Engineer: The target is a DUF6566 domain-containing protein from Candidatus Spechtbacteria, possibly just one domain of it: MSQQITYRGYKIETKVYQDKDTGKWVPRVAISALDEARNFEETPVTWEEEFDTQEEAENFALDGIEFYIDEKF

The starting nanobody, numbered sequentially along its chain, is: QVQLVESGGGSVQAGGSLRLSCAASGNTSDLNMFGWFRQAPGKEREGVAALETLFGTPYYADSVKGRFTVSLDNAKNTVYLQMNSLKPEDTALYYCAARELRLGRGANPFAGYAYWGQGTQVTVSA

Predicted structure:
Amino acid sequence: MSQQITYRGYKIETKVYQDKDTGKWVPRVAISALDEARNFEETPVTWEEEFDTQEEAENFALDGIEFYIDEKF
Amino acid sequence: QVQLVESGGGSVQAGGSLRLSCAASGNTSDLNMFGWFRQAPGKEREGVAALETLFGTPYYADSVKGRFTVSLDNAKNTVYLQMNSLKPEDTALYYCAARELRLGRGANPFAGYAYWGQGTQVTVSA
Repeated sequence: MSQQITYRGYKIETKVYQDKDTGKWVPRVAISALDEARNFEETPVTWEEEFDTQEEAENFALDGIEFYIDEKF
Repeated sequence: QVQLVESGGGSVQAGGSLRLSCAASGNTSDLNMFGWFRQAPGKEREGVAALETLFGTPYYADSVKGRFTVSLDNAKNTVYLQMNSLKPEDTALYYCAARELRLGRGANPFAGYAYWGQGTQVTVSA
């Protein structure tokens, strides 16, 4: 089940998926800007890490994208 | 489906400046990492500069830091490489490349590029 958050002016939705060959869960989000001056199209961000459960991958992706955004402020 | 076209190459004397352009077209909405690479004759291709375009985060090879600047014009879907204080060792064929944004442990801003342009020549004479 996907999660959707707003963080520092960005809309973020988890899009994690299970790799068919390994059975591992891949962290992924779709991110877009809420600010019209910064009008991004919705775009994917992934991570190289993989996880045994969907929940782990979702939590990792949410923590990871918030950390990445924080580094830009 | 994705095309990258470089332009702006040419000949210049040492100390001069050039601005390279990389126009991206096609299904580019998922591409948020653009890189500039160069290859001199007899050498391996090397990463020069890259731009993560979601937040505008640049990356530079040590040899060009402070001299080169990478940037994006969203309206034109074009990535630029401004090259200042050029040196003869900057002479090379310059390529634009693109990929999706991938983060995490072991992420390398100069690795894993999927789409490549044909290149534009930069020649810097002493």

Analyst: All structures and outcomes here are computed, and none is measured in an experiment.

Engineer: The first mutant is Leu103Trp, in the binder's CDR3. The leucine packs against the target's Val45, Trp47 and Tyr68, and forms backbone hydrogen bonds with its Thr46 and Glu48.

Analyst: It is expected to be a much weaker binder than the starting design, and has no reliable pose. Tryptophan may be too bulky to fit while the backbones stay paired.

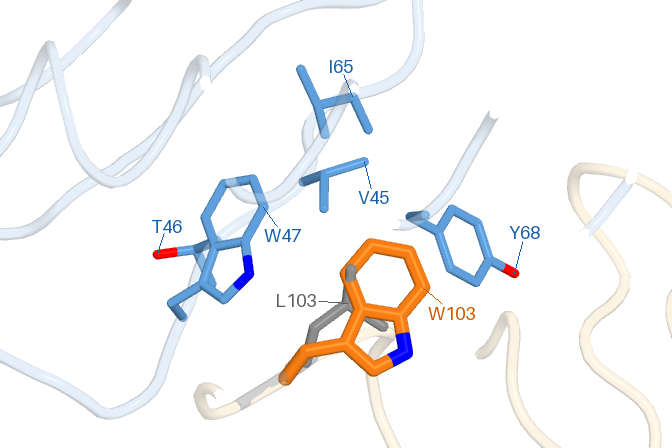
Leu103Trp near target Val45, Trp47 and Tyr68, with the old side chain gray, the new one orange and target residues blue. Throughout, dashed lines are the polar contacts of just the one model drawn; a bond that most other predictions lack is treated as absent in the text.

Engineer: What about Tyr59Glu, Arg102Ser and Leu103Gln together? Tyr59 in CDR2 has no steady contact, Arg102 rests against target Glu48, and Leu103 fills that hydrophobic site.

Analyst: Expect a far weaker binder, with no dependable placement. A polar glutamine probably suits the site poorly, though the other edits may contribute.

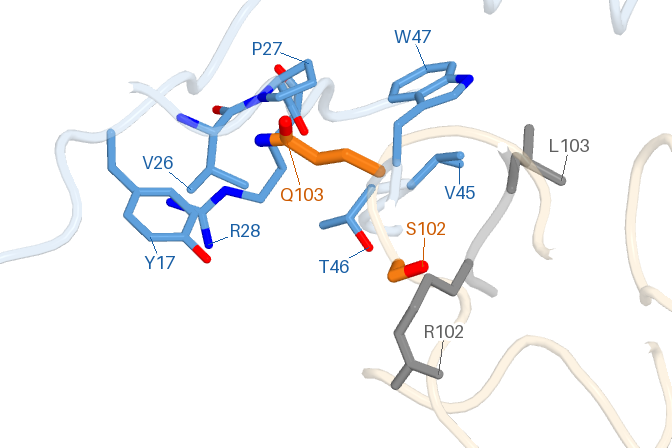
Leu103Gln and Arg102Ser, overlaid on the earlier pose, with target Val45, Thr46 and Trp47.

Engineer: And Asp30Ser alone? This CDR1 aspartate lies against target Pro44.

Analyst: Predicted binding is essentially unchanged, so the start remains the running best. Serine also touches Pro44, suggesting that the contact needs no charge.

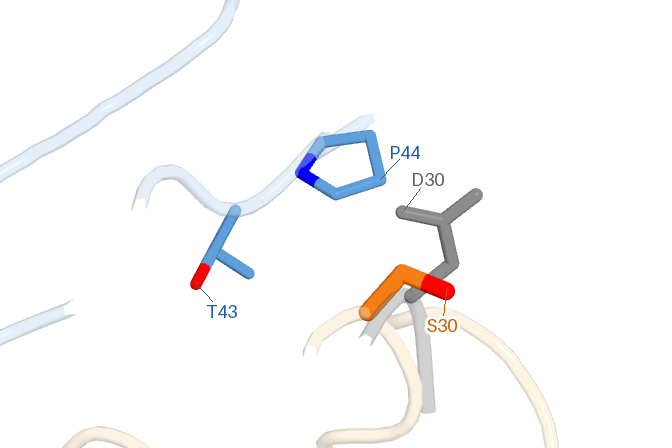
Asp30Ser beside target Thr43 and Pro44.

Engineer: Next come Asn32Ser, Leu54Gln and Gly106Ile. Asn32 hydrogen-bonds to and packs against target Thr43, Leu54 contacts the target's Ile31 and Phe40, and Gly106 grazes its Glu48.

Analyst: This mutant is expected to bind much more weakly, and its pose is uncertain. Serine may fall short of Thr43, glutamine makes a hydrophobic contact polar, and isoleucine could strain CDR3. Their effects can't be separated.

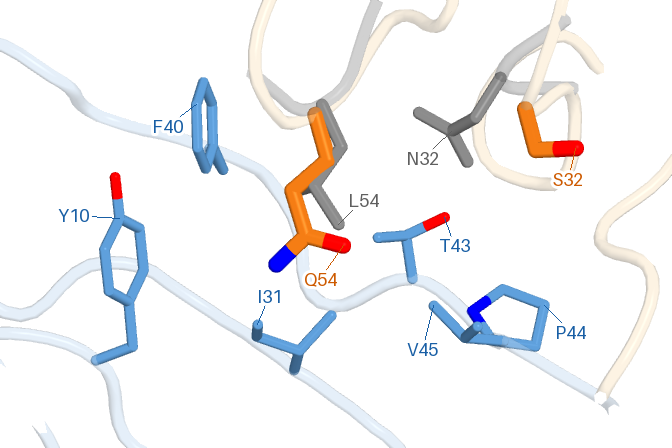
Leu54Gln and Asn32Ser, overlaid on the earlier pose, near target Ile31, Phe40 and Thr43.

Engineer: How do Asp30Tyr, Thr53Phe and Thr57Glu fare? Asp30 touches target Pro44, Thr53 has no consistent partner, and Thr57 hydrogen-bonds to target Lys72.

Analyst: The prediction is a weaker binder, with no trustworthy pose. Glutamate could in principle pair with the lysine, but it may fit poorly, or the new aromatic rings may crowd their loops.

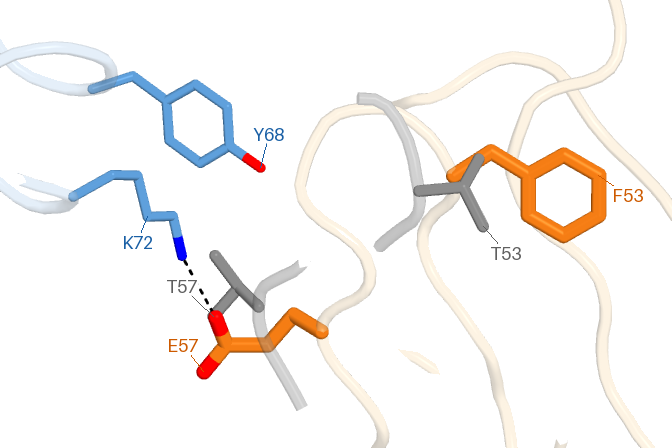
Thr57Glu and Thr53Phe with target Tyr68 and Lys72.

Engineer: What does Gly104Ser do? The glycine, in CDR3, only brushes the target's Trp47 and Glu49.

Analyst: It is expected to make a weaker binder, and the placement becomes unclear. So slight a contact hardly explains that. Glycine may allow a backbone turn or close approach that a side chain hinders.

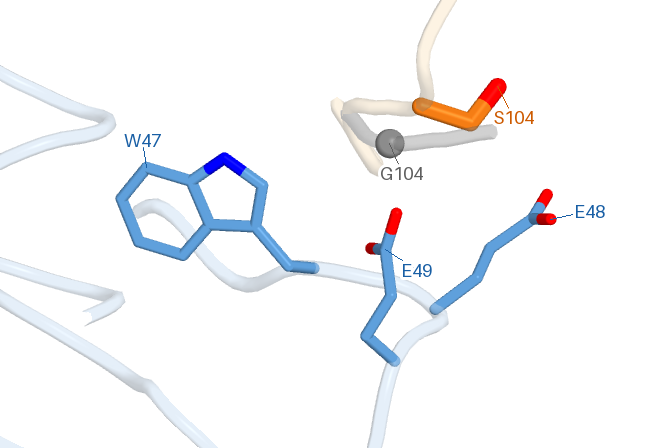
Gly104Ser near target Trp47, Glu48 and Glu49.

Engineer: Take Asp30Arg, Leu103Met and Arg105Val. Asp30 meets target Pro44, Leu103 sits among the target's Val45, Trp47 and Tyr68, and Arg105 has a backbone hydrogen bond to its Glu49.

Analyst: A much weaker binder is expected, with no settled pose. Methionine is hydrophobic but may not reproduce leucine's branched shape, and valine removes a positive charge near target glutamates. Arg30 could also play a part.

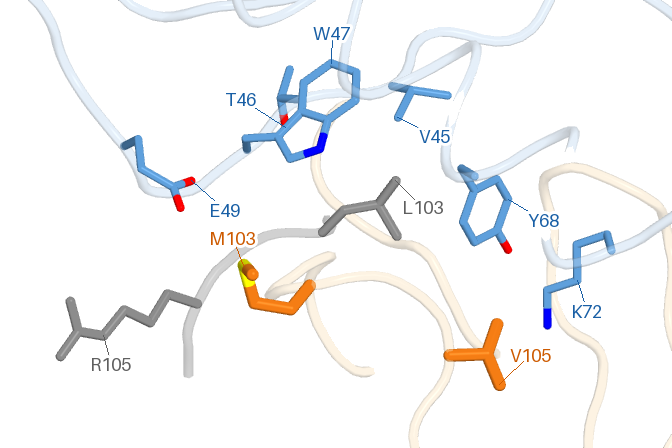
Leu103Met and Arg105Val with target Val45, Trp47, Glu49 and Tyr68.

Engineer: Now Leu101Ser, Gly104Lys and Arg105Glu, all in CDR3. Leu101 packs against target Val45 and pairs backbones with target Thr46. Gly104 skims the target's Trp47 and Glu49, and Arg105's backbone bond goes to that same glutamate.

Analyst: Predicted binding falls sharply, and no pose is convincing. Plausibly, serine gives up hydrophobic packing, lysine hinders the loop, and glutamate is repelled by the acidic surface.

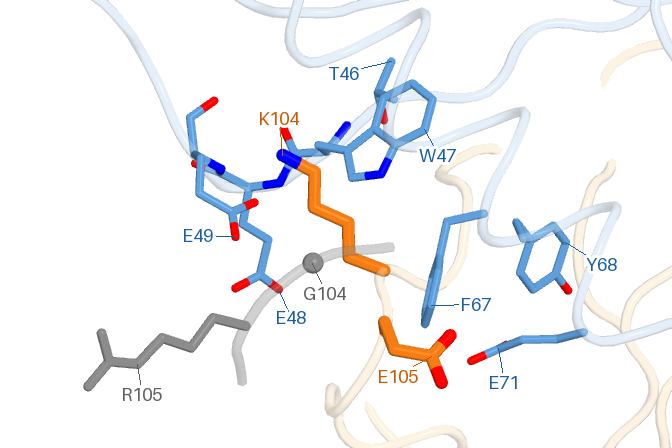
Arg105Glu and Gly104Lys, overlaid on the earlier pose, near target Trp47, Glu48 and Glu49.

Engineer: What of Leu54Gly, Leu103Thr and Gly104Pro? Leu54 leans on the target's Ile31 and Phe40, Leu103 on its Val45, Trp47 and Tyr68, and Gly104 lightly on its Trp47 and Glu49.

Analyst: This too is expected to be a far weaker binder, with an unresolved pose. Both leucine replacements shed hydrophobic surface, and proline may distort the backbone right beside the paired segment.

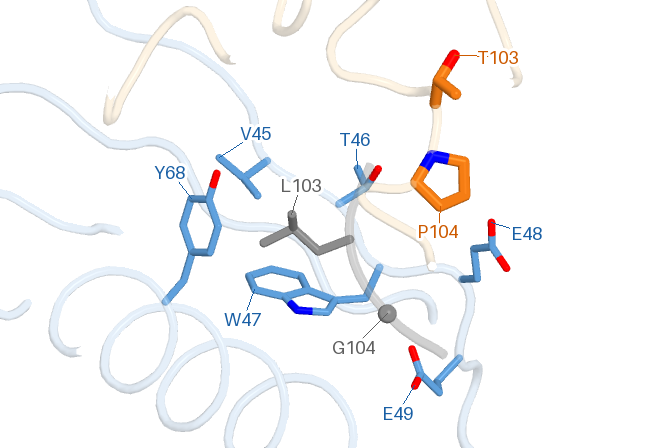
Leu103Thr and Gly104Pro, overlaid on the earlier pose, with target Val45, Trp47 and Tyr68.

Engineer: Then there are Asp30Ser, Pro58Ala and Arg99Gly. Asp30 contacts target Pro44, while Pro58 in CDR2 and Arg99 in CDR3 have no steady target contact.

Analyst: This mutant is expected to be a much stronger binder and becomes the running best, with all three edits carried forward. Ser30 still touches target Pro44, and Ala58 and Gly99 make no lasting contact. Elsewhere, the binder's Glu100 gains a salt bridge to target Arg28. Its Asn32 stops packing against target Thr43 but gains a hydrogen bond to the backbone of target Pro44. Since Asp30Ser alone is neutral, the other edits may let the loops settle differently, though neither is isolated.

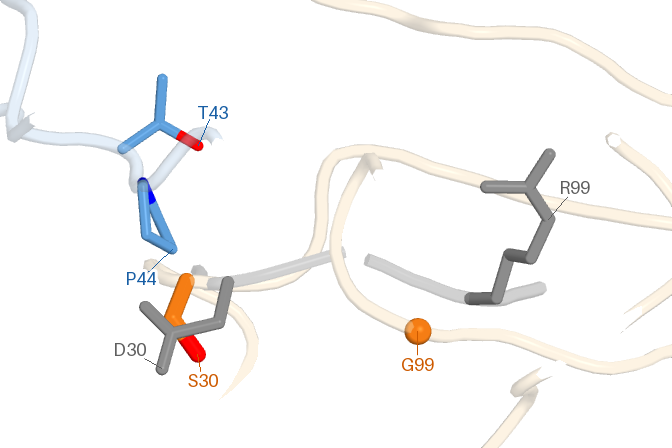
Asp30Ser and Arg99Gly with target Thr43 and Pro44.

Engineer: From there, what about Ser30Asp, Leu31Ile and Gly99Arg? Ser30 touches target Pro44, and the binder's Leu31 and Gly99 have no regular partners.

Analyst: That is expected to be a weaker binder than the running best. Asp30 keeps the Pro44 contact and the other two still lack partners, so direct contacts don't explain it. The result fits glycine helping at 99, but Leu31Ile could also be responsible.

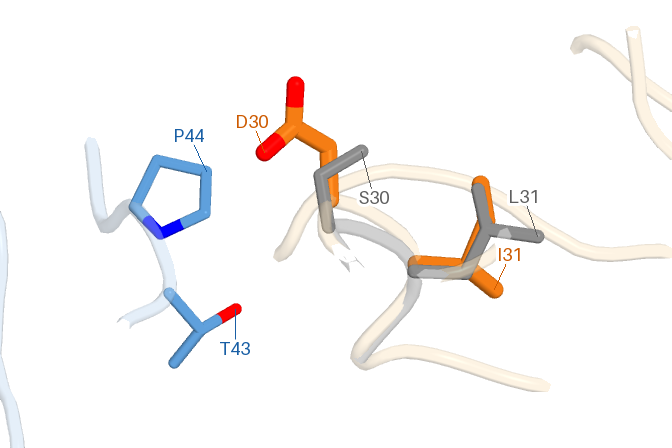
Ser30Asp and Leu31Ile near target Thr43 and Pro44.

Engineer: Consider Phe55Gln, Glu100Asp and Arg102Thr. Phe55 packs against the target's Tyr10, Tyr68, Ile69 and Lys72. Glu100 touches its Pro44 and forms a salt bridge with its Arg28, and Arg102 now forms one with its Glu48.

Analyst: A far weaker binder is predicted, without a credible pose. Each edit could remove something useful: an aromatic ring on a largely hydrophobic patch, the reach to Arg28, or the charge that complements Glu48.

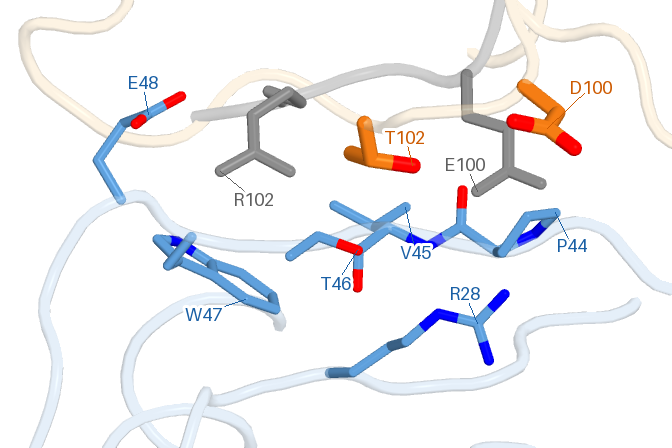
Arg102Thr and Glu100Asp, overlaid on the earlier pose, with target Arg28, Pro44 and Glu48.

Engineer: And Leu54Ile by itself? In the running best, this CDR2 leucine packs against target Ile31.

Analyst: We can expect a stronger binder, so Ile54 joins the running best. It packs against target Thr43 instead. Isoleucine stays hydrophobic but branches closer to the backbone, which may fit this surface more snugly.

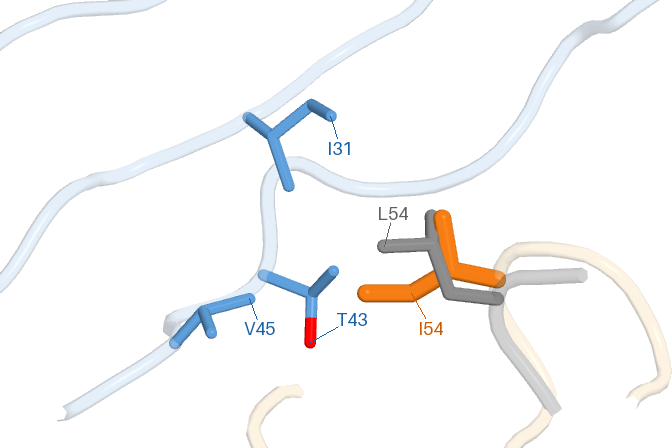
Leu54Ile with target Ile31, Thr43 and Val45.

Engineer: How about Asn32Asp, Glu52Asp and Leu103Ile? Asn32 hydrogen-bonds to the target's Thr43 and Pro44 backbone, and Glu52 to its Tyr68. Leu103 still nestles among its Val45, Trp47 and Tyr68.

Analyst: Conservative as they look, these edits are expected to give a much weaker binder, whose pose is in doubt. Asp32 has no side-chain hydrogen to donate, Asp52 may not reach the tyrosine, and Ile103 may branch in the wrong place. Any of them could matter.

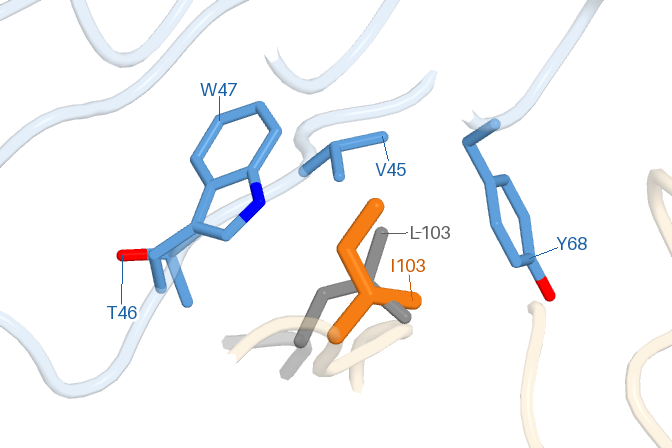
Leu103Ile with target Val45, Thr46, Trp47 and Tyr68.

Engineer: What happens with only Ser30Asp? The serine lies against target Pro44.

Analyst: It is expected to be about as strong a binder as the running best, which keeps serine. Aspartate makes the same contact. This suggests that the earlier loss with Ser30Asp, Leu31Ile and Gly99Arg comes from position 31, 99 or both.

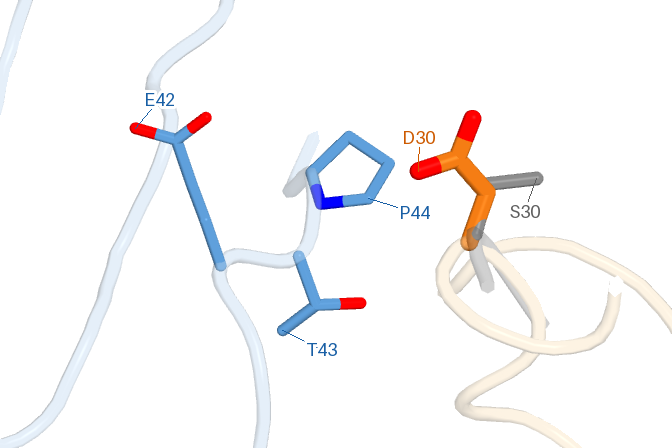
Ser30Asp near target Glu42, Thr43 and Pro44.

Engineer: And Tyr59Leu, Arg102Glu and Ala107Glu? Tyr59 just grazes target Tyr68, Arg102 has its salt bridge to target Glu48, and Ala107 lightly touches that glutamate.

Analyst: The expectation is a far weaker binder, with no firm placement. Trading a salt bridge for two negative charges near Glu48 probably causes repulsion, although Tyr59Leu may add to the loss.

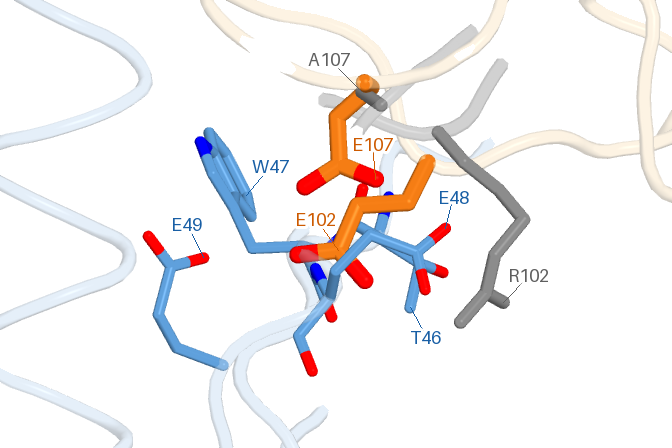
Arg102Glu and Ala107Glu, overlaid on the earlier pose, near target Glu48 and Glu49.

Engineer: Which design is best overall?

Analyst: The one carrying Asp30Ser, Leu54Ile, Pro58Ala and Arg99Gly. It is expected to be a much stronger binder than the start, and its interface is confidently predicted. Its sequence is: QVQLVESGGGSVQAGGSLRLSCAASGNTSSLNMFGWFRQAPGKEREGVAALETIFGTAYYADSVKGRFTVSLDNAKNTVYLQMNSLKPEDTALYYCAAGELRLGRGANPFAGYAYWGQGTQVTVSA

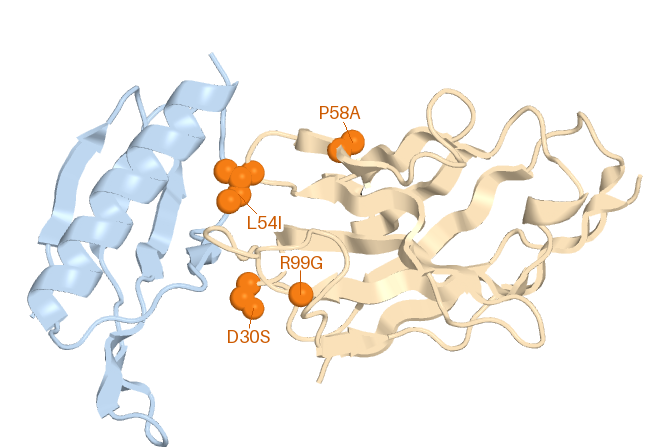
The whole final complex, with the target pale blue, the binder pale orange and side chains that differ from the start as orange spheres.

Engineer: So what does this target want from a binder?

Analyst: The predictions favor a CDR3 that pairs backbones with the target's Thr46 and Glu48 and places Leu101 and Leu103 against its Val45 and Tyr68, with Leu103 also reaching its Trp47. They favor complementary charges too: Glu100 for target Arg28, and Arg102 for target Glu48.

In CDR2, they favor aromatic Phe55 on the target's Tyr10, Tyr68, Ile69 and Lys72, and hydrophobic Ile54 on its Thr43. Hydrogen bonds run from the binder's Glu52 to target Tyr68, Thr57 to target Lys72, and Asn32 to target Thr43 and Pro44. Binder position 30 accepts serine or aspartate, and Ala58 with Gly99 appears to help indirectly.

The predictions argue against replacing the binder's Leu103 or Gly104, shortening its polar contacts, making its hydrophobic contacts polar, or adding acids near the target's Glu48 and Glu49. Of these warnings, only Leu103Trp and Gly104Ser rest on single edits, and the others are inferred from combinations.